Researcher: The target is a bacterial protein containing an ArsR-type helix-turn-helix domain, and the binder is a nanobody.

Target sequence: MRPLIHPAIDDVRPEAILHALSDPARAAIFARIMRAGCVEACSALAAVGDRVIPKSSLSNHFKILREAGLIRSERAGVEVRNHSRWDEIEARFPGLLPGIINAYAATPAGNADGIAALDDD

Starting nanobody: QVQLVESVGGLVQPGDSLRLSCAASGPIPPDASMAWFRQVPGKEREFVSHILSGDFTGYADSVEGRFTISRDSAKRTVYLQMNTLAPEDTAAYYCAARSPGGPSSVEPEHYDSWGQGTLVTVSS

Predicted complex (target, then binder):
């Protein structure tokens, strides 16, 4: 069982955030975690927008998001719970995350990956 | 001291709409993260919705598509528009806010300022 690695907020780098969110599916996963949190086995994350993400791929997406400083993962018994670090990142880099998420929401590709349509009706 | 004051709730019929407001005062940024929780007697407080800096919004699965959170940063007020209410939505609704720079979370223990709560009853 590997330790869950989280950078201190002062060590979070904007290029790591940009890299982690350059994958539209991973950006959609992050946006979903922002909405309601998620345990590792959350089946709602497996179906983000118009696509179904295999559970085996979710672990790698979480790892990339975690190591970039975008989420904090905590073990709770046999579950892993994922929480967004949005407010920490926003305090350090004002406007960065809203800019990225809004840009995805404004494109057809973002809609296909569910960023704008993560049930914000 | 941060103070949160919810609007008066109400008694409504199934299918009705109701809008709650929460006015914040004290040392809190106008774009601070704020949330709504609800509690049925005998159960834990349940996350309903939050609005984060940059006005990013999130919802519990049970209310998604029916409830909308919004904010007027100039008035330091958040709103919860509740549409298509059902008896299952009957609860005390609480406004909450959290200190800047803390972890973003849907867990009640991550919020350090709370309103007194307002009762919403949807007749069965």
């Amino acid at each position: 069982m590997r330790p869950l690695i989280h950078p201190a907020i002062d060590d979070v780098r904007p290029e790591a955030i940009l890299h982690a969110l350059s994958d539209p599916a991973r950006a959609a996963i992050f946006a979903r975690i922002m909405r309601a949190g998620c345990v590792e086995a959350c089946s709602a994350l497996a179906a983000v927008g118009d696509r179904v993400i295999p559970k085996s791929s979710l672990s790698n997406h979480f790892k990339i998001l975690r190591e970039a400083g975008l989420i904090r993962s905590e073990r709770a018994g046999v579950e892993v719970r994922n929480h967004s670090r949005w407010d920490e990142i926003e305090a350090r880099f004002p406007g960065l995350l809203p800019g990225i998420i809004n840009a995805y929401a404004a494109t057809p590709a973002g809609n296909a990956d569910g960023i704008a349509a993560l049930d914000d009706d | 001291q941060v103070q949160l004051v919810e609007s008066v709730g109400g008694l409504v019929q199934p299918g009705d709409s109701l809008r709650l407001s929460c006015a914040a005062s004290g040392p809190i940024p106008p774009d601070a993260s704020m949330a709504w929780f609800r509690q049925v007697p005998g159960k834990e407080r349940e996350f309903v919705s939050h609005i984060l800096s940059g006005d990013f919004t999130g919802y519990a699965d049970s209310v998604e598509g029916r409830f909308t959170i919004s904010r007027d940063s100039a008035k330091r007020t958040v709103y919860l528009q509740m549409n298509t209410l059902a008896p299952e939505d009957t609860a005390a609704y609480y406004c909450a806010a959290r200190s800047p720079g803390g972890p973003s979370s849907v867990e009640p223990e991550h919020y350090d300022s709370w309103g007194q709560g307002t009762l919403v009853t949807v007749s069965s």

Where do they meet?

Modeller: The site includes the target's helical residues Met34, Trp86 and Asp87, and strand residues Arg81 and Ser84. Numbering is sequential along each chain, with no antibody scheme. Every structure and effect on binding here is computed, not measured.

Researcher: Where does a nanobody with histidine 50 to serine and glycine 58 to serine stand against the start?

Modeller: Behind it in predicted binding. In CDR2, His50 hydrogen-bonds to the backbone of target Met34, while Gly58 grazes target Arg35. Serine may be too short to keep that bond, but the variant cannot be placed reliably, and either mutation could be responsible.

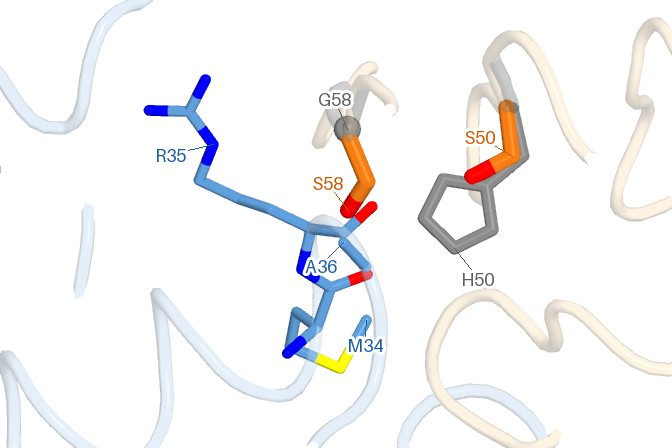
Histidine 50 and glycine 58 to serine, overlaid on the earlier pose near target Met34 and Arg35, with old side chains gray, new ones orange and target residues blue. Each close-up shows one of several predicted models, with close polar atoms joined by dashes; the text follows the consensus of the predictions, so the two can differ.

Researcher: What do phenylalanine 56 to glutamine and tyrosine 59 to arginine do to the interaction?

Modeller: They are predicted to loosen it greatly. Phe56 in CDR2 rests against target Ala31, Met34, Arg35 and Trp86, and Tyr59 brushes Arg35. No dependable pose emerges, but polar glutamine plausibly suits this largely hydrophobic patch poorly, and arginine could repel Arg35.

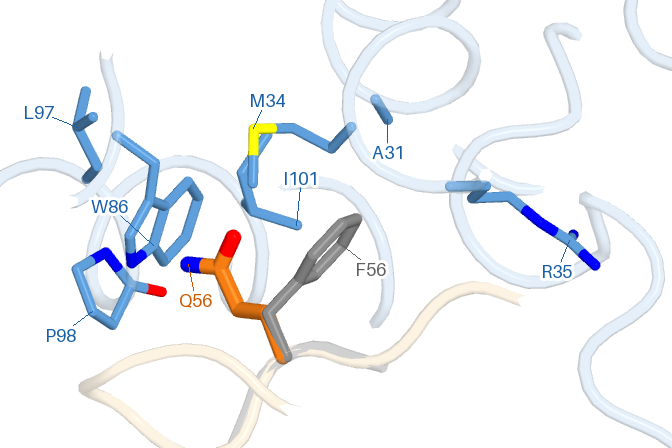
Phenylalanine 56 to glutamine, overlaid on the earlier pose beside target Ala31, Met34, Arg35 and Trp86.

Researcher: Do glycine 101 to lysine and serine 104 to leucine improve, impair or maintain binding?

Modeller: They likely impair it, by this prediction. In CDR3, Gly101 skims target Asp87 and Glu88, while Ser104 lies against target Ser84, their backbones hydrogen-bonded. Larger side chains may crowd this close approach, though the new contacts are uncertain.

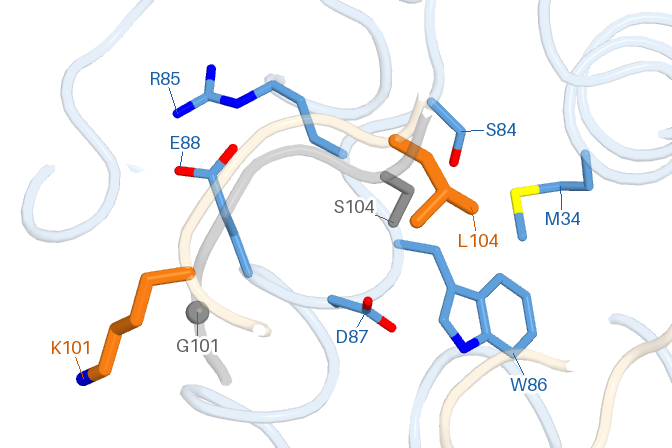
Glycine 101 to lysine and serine 104 to leucine, near target Ser84, Asp87 and Glu88.

Researcher: What is your estimate for phenylalanine 56 to glutamine with glycine 58 to tryptophan?

Modeller: Much weaker binding, as modelled, with no trustworthy pose. The ring lying on target Met34 and Trp86 goes again, and bulk arrives near target Arg35. Two large losses share Gln56, which casts suspicion on it, although neither trial isolates it.

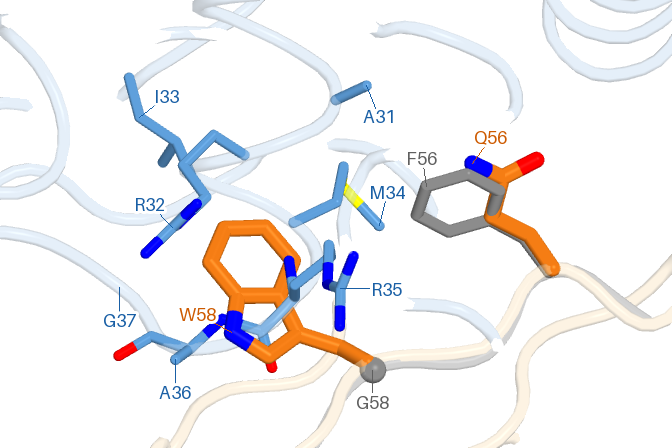
Phenylalanine 56 to glutamine and glycine 58 to tryptophan, overlaid on the earlier pose along target Ala31 to Gly37.

Researcher: Should I expect proline 103 to serine and serine 105 to glycine to affect binding?

Modeller: Yes, they are predicted to enhance it, making this the best design so far. Both CDR3 positions touch the target only lightly, before and after, but Ser104 between them gains packing against target Arg85. A more flexible loop may settle more closely. Both mutations carry forward.

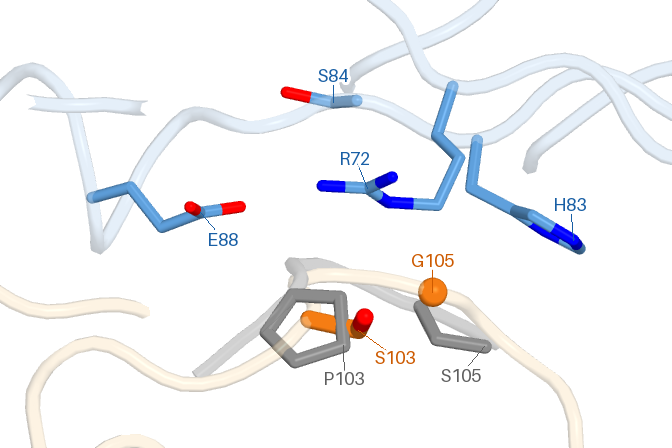
Proline 103 to serine and serine 105 to glycine, near target His83, Ser84 and Glu88.

Researcher: Are arginine 98 to histidine and glycine 105 to leucine likely to strengthen binding?

Modeller: No, they are expected to weaken it sharply. Arg98 in CDR3 forms a salt bridge with target Asp87, which shorter, mostly neutral histidine would struggle to replace. Leucine may also crowd target His83 and Ser84. Without a reliable pose, both explanations are inferences.

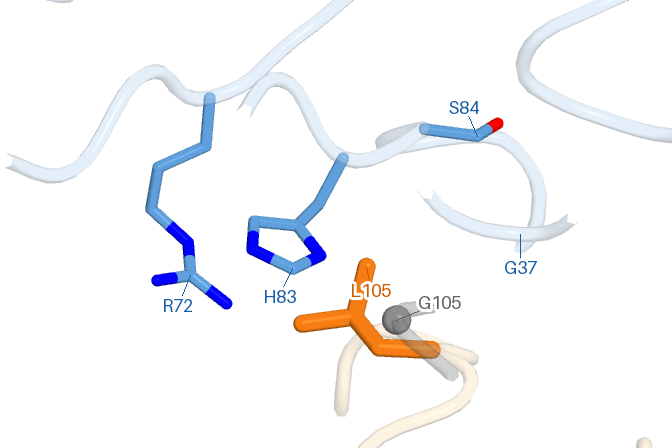
Glycine 105 to leucine, beside target His83 and Ser84.

Researcher: Where do proline 30 to serine and glutamate 109 to lysine stand against the best design so far?

Modeller: Ahead in predicted binding, so both are kept. Glu109 in CDR3 has no steady partner, whereas Lys109 forms a salt bridge with target Glu74. Binder Phe47 gains packing on target Ala36, and binder Val106 a backbone hydrogen bond to target His83. Against that, binder Phe56 loses its packing on target Arg35, and binder Glu107 nears the like-charged Glu74. Position 30 in CDR1 makes no lasting contact either way, so the bridge is a plausible but unproven cause.

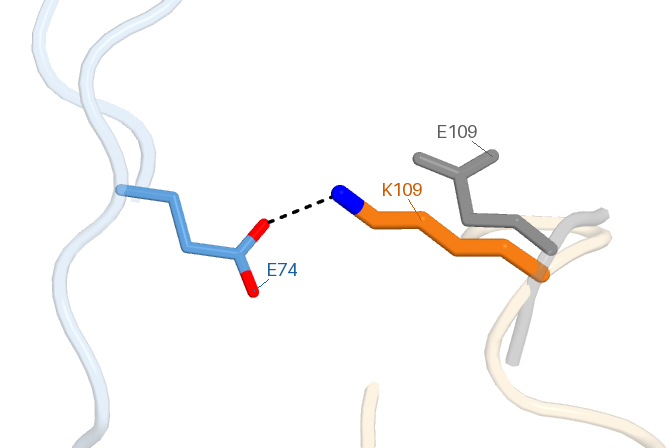
Glutamate 109 to lysine, with target Glu74.

Researcher: Say what glutamate 107 to leucine and histidine 110 to lysine do to the interaction.

Modeller: They loosen it greatly in the prediction, leaving the pose unresolved. Glu107 forms a salt bridge with target Arg81 and a hydrogen bond to target His83, and both binder residues pack against His83. Leucine can make neither polar contact, and lysine may fit less well than the ring.

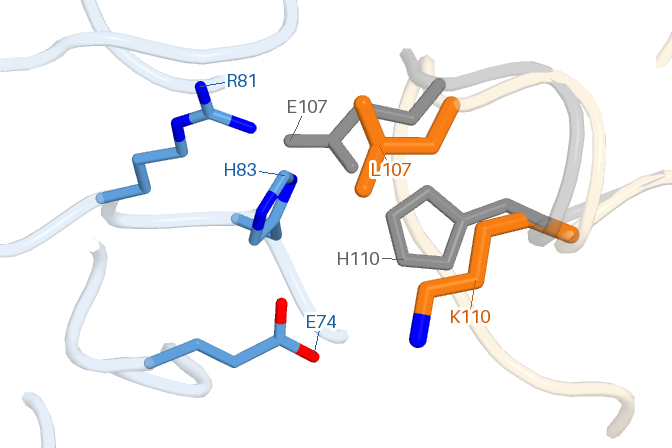
Glutamate 107 to leucine and histidine 110 to lysine, with target Glu74, Arg81 and His83.

Researcher: Estimate the effect of glycine 101 to glutamine and glycine 105 to glutamine.

Modeller: They likely impair binding severely, as computed. Gly101 just reaches target Asp87, Glu88 and Ala91, and Gly105 skirts target His83 and Ser84. The variant's placement is uncertain, but the loop may need glycine's small size or backbone freedom at one or both positions.

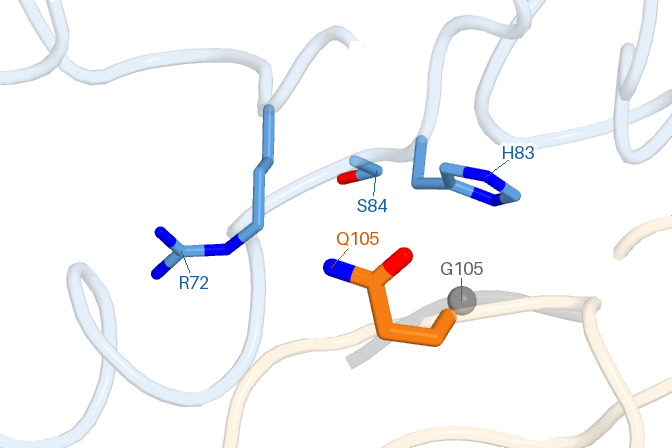
Glycine 105 to glutamine, near target Arg72, His83 and Ser84.

Researcher: Would glycine 105 to proline and lysine 109 to arginine strengthen, weaken or preserve binding?

Modeller: Weaken it greatly, by this prediction. Pro105 and binder Val106 gain packing on target Gly37, and binder Ser104 engages target His83. However, packing on target Ala36 disappears, as does binder His50's bond to the target Arg35 backbone. Arg109 loses the Glu74 bridge despite keeping the charge, so rigid proline may be repositioning the loop.

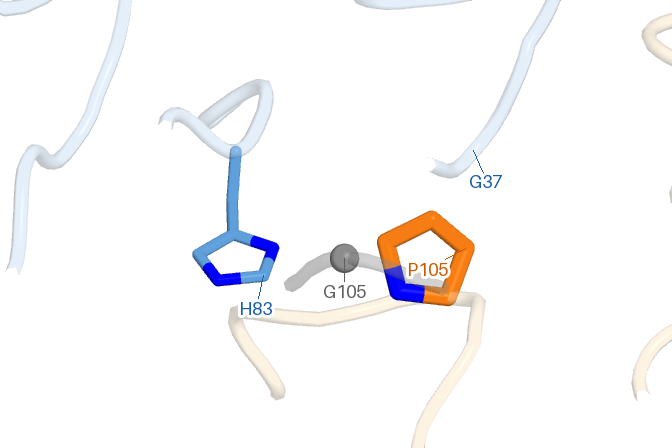
Glycine 105 to proline, with target Gly37 and His83.

Researcher: Should I worry about phenylalanine 56 to methionine and serine 103 to glutamate?

Modeller: No, predicted binding improves, and both join the best design so far. Met56 keeps the ring's contacts with target Met34, Trp86, Ile101 and Leu118, losing only Pro98. Where Ser103 grazes target Glu88, Glu103 packs against target Arg72 and forms a salt bridge with it, despite the nearby target Glu74. The backbone of binder Ser104 also bonds to Arg72. Engaging that arginine may supply the gain, but this trial cannot separate the mutations.

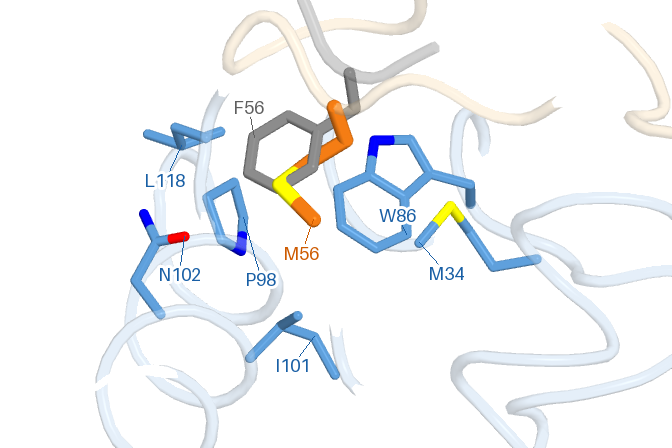
Phenylalanine 56 to methionine, among target Met34, Trp86, Pro98, Ile101 and Leu118.

Researcher: Are glutamate 103 to serine and glycine 105 to serine likely to strengthen binding?

Modeller: No, it is predicted to be far weaker. The salt bridge to target Arg72 goes, and Ser105 now presses on target His83. Binder Ser53 trades a hydrogen bond to target Trp86 for bonds to Asp87, while packing on target Ala36 and Ile101 is lost. That suggests a shift across the interface.

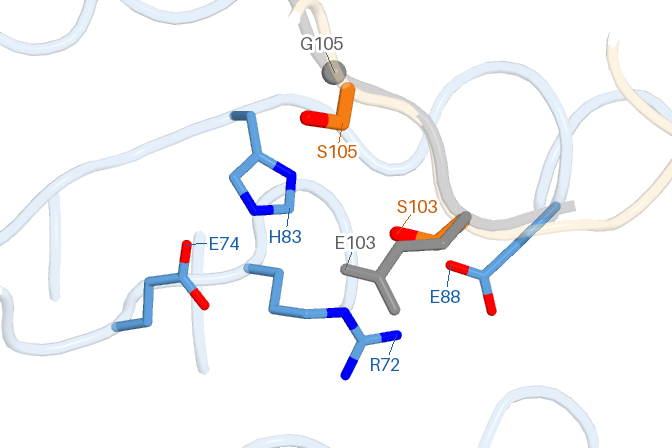
Glutamate 103 and glycine 105 to serine, with target Arg72, Glu74, His83 and Glu88.

Researcher: Where does the variant with glycine 54 to isoleucine and glycine 102 to lysine stand?

Modeller: Far behind the best design so far, as modelled. Ile54 in CDR2 turns a light touch on target Pro98 into packing, while Lys102 in CDR3 only brushes target Glu88. Binder Phe47, His50 and Leu52 lose contacts with target Ala36, Arg35 and Met34 respectively, perhaps because the added bulk displaces them.

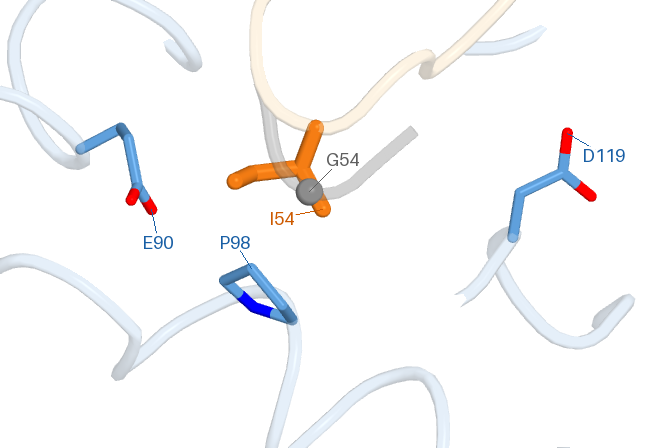
Glycine 54 to isoleucine, near target Glu90, Pro98 and Asp119.

Researcher: What do serine 33 to threonine and serine 104 to tyrosine do to the interaction?

Modeller: They loosen the modelled interaction severely. Ser33 in CDR1 hydrogen-bonds to target Asp87, while Ser104 bonds to target Arg72 and the Asp87 backbone and rests on Arg85. Threonine keeps a hydroxyl, so bulky tyrosine seems the likelier problem, but there is no clear pose to confirm it.

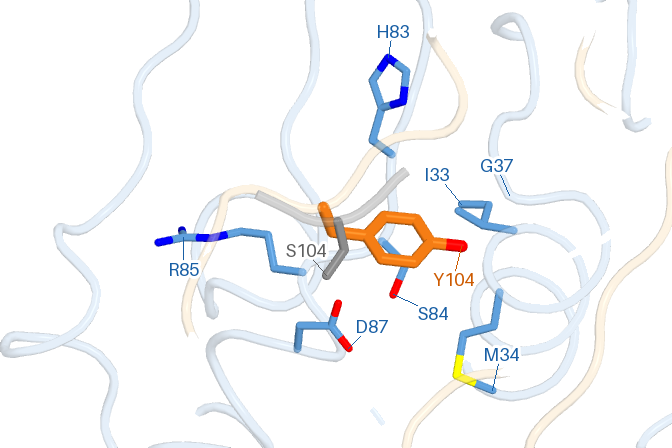
Serine 104 to tyrosine, near target Ser84, Arg85 and Asp87.

Researcher: Do isoleucine 28 to phenylalanine and methionine 56 to alanine improve, impair or maintain binding?

Modeller: They are expected to impair it greatly, and the pose is uncertain. Alanine is probably too small to cover target Met34, Trp86, Ile101 and Leu118 as Met56 does. Ile28 in CDR1 has no steady target contact, so the contacts cannot explain any part it plays.

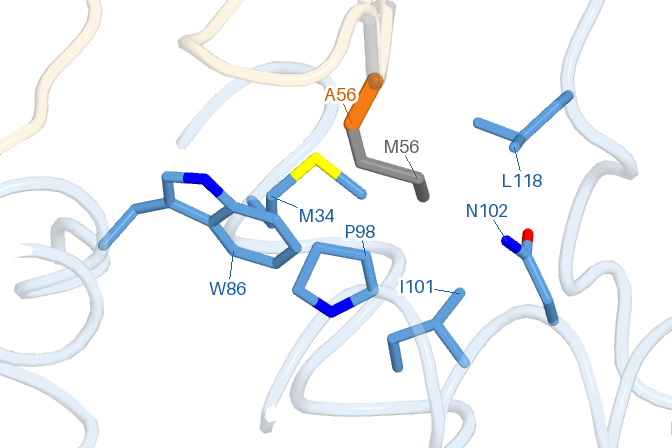
Methionine 56 to alanine, overlaid on the earlier pose among target Met34, Trp86, Ile101 and Leu118.

Researcher: Which design is best overall?

Modeller: The one carrying Ser30, Met56, Glu103, Gly105 and Lys109. Its predicted binding is far better than the start's, and its interface is confidently modelled.

Final sequence: QVQLVESVGGLVQPGDSLRLSCAASGPIPSDASMAWFRQVPGKEREFVSHILSGDMTGYADSVEGRFTISRDSAKRTVYLQMNTLAPEDTAAYYCAARSPGGESGVEPKHYDSWGQGTLVTVSS

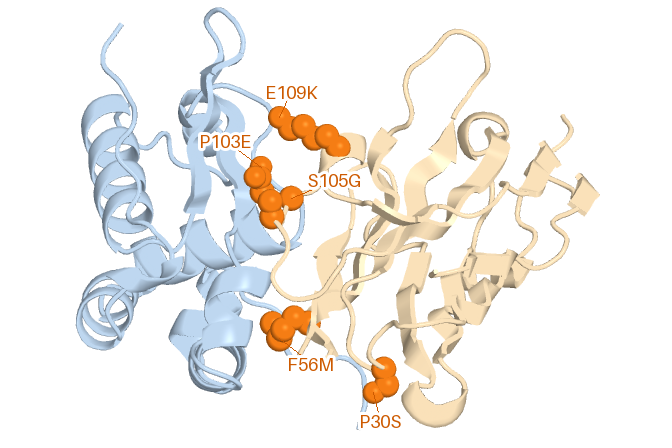
The whole final complex, with the target pale blue, the binder pale orange and side chains that differ from the start as orange spheres.

Researcher: What does this target want from a binder?

Modeller: The predictions favor a sizeable hydrophobic side chain at binder position 56, joining Leu52 on target Met34 and Trp86. They also favor complementary charges: binder Asp61, Arg98, Glu103, Glu107 and Lys109 meet target Arg32, Asp87, Arg72, Arg81 and Glu74 respectively. Binder Ser33, His50, Ser53 and Ser104 supply hydrogen bonds, and position 105 appears best as glycine.

They disfavor glutamine or alanine at 56, broken salt bridges, and bulk at binder positions 54, 101, 102 and 104. Because the mutations come in pairs, each preference is an inference. Still, in these predictions a new local contact can accompany weaker binding when established contacts elsewhere are lost.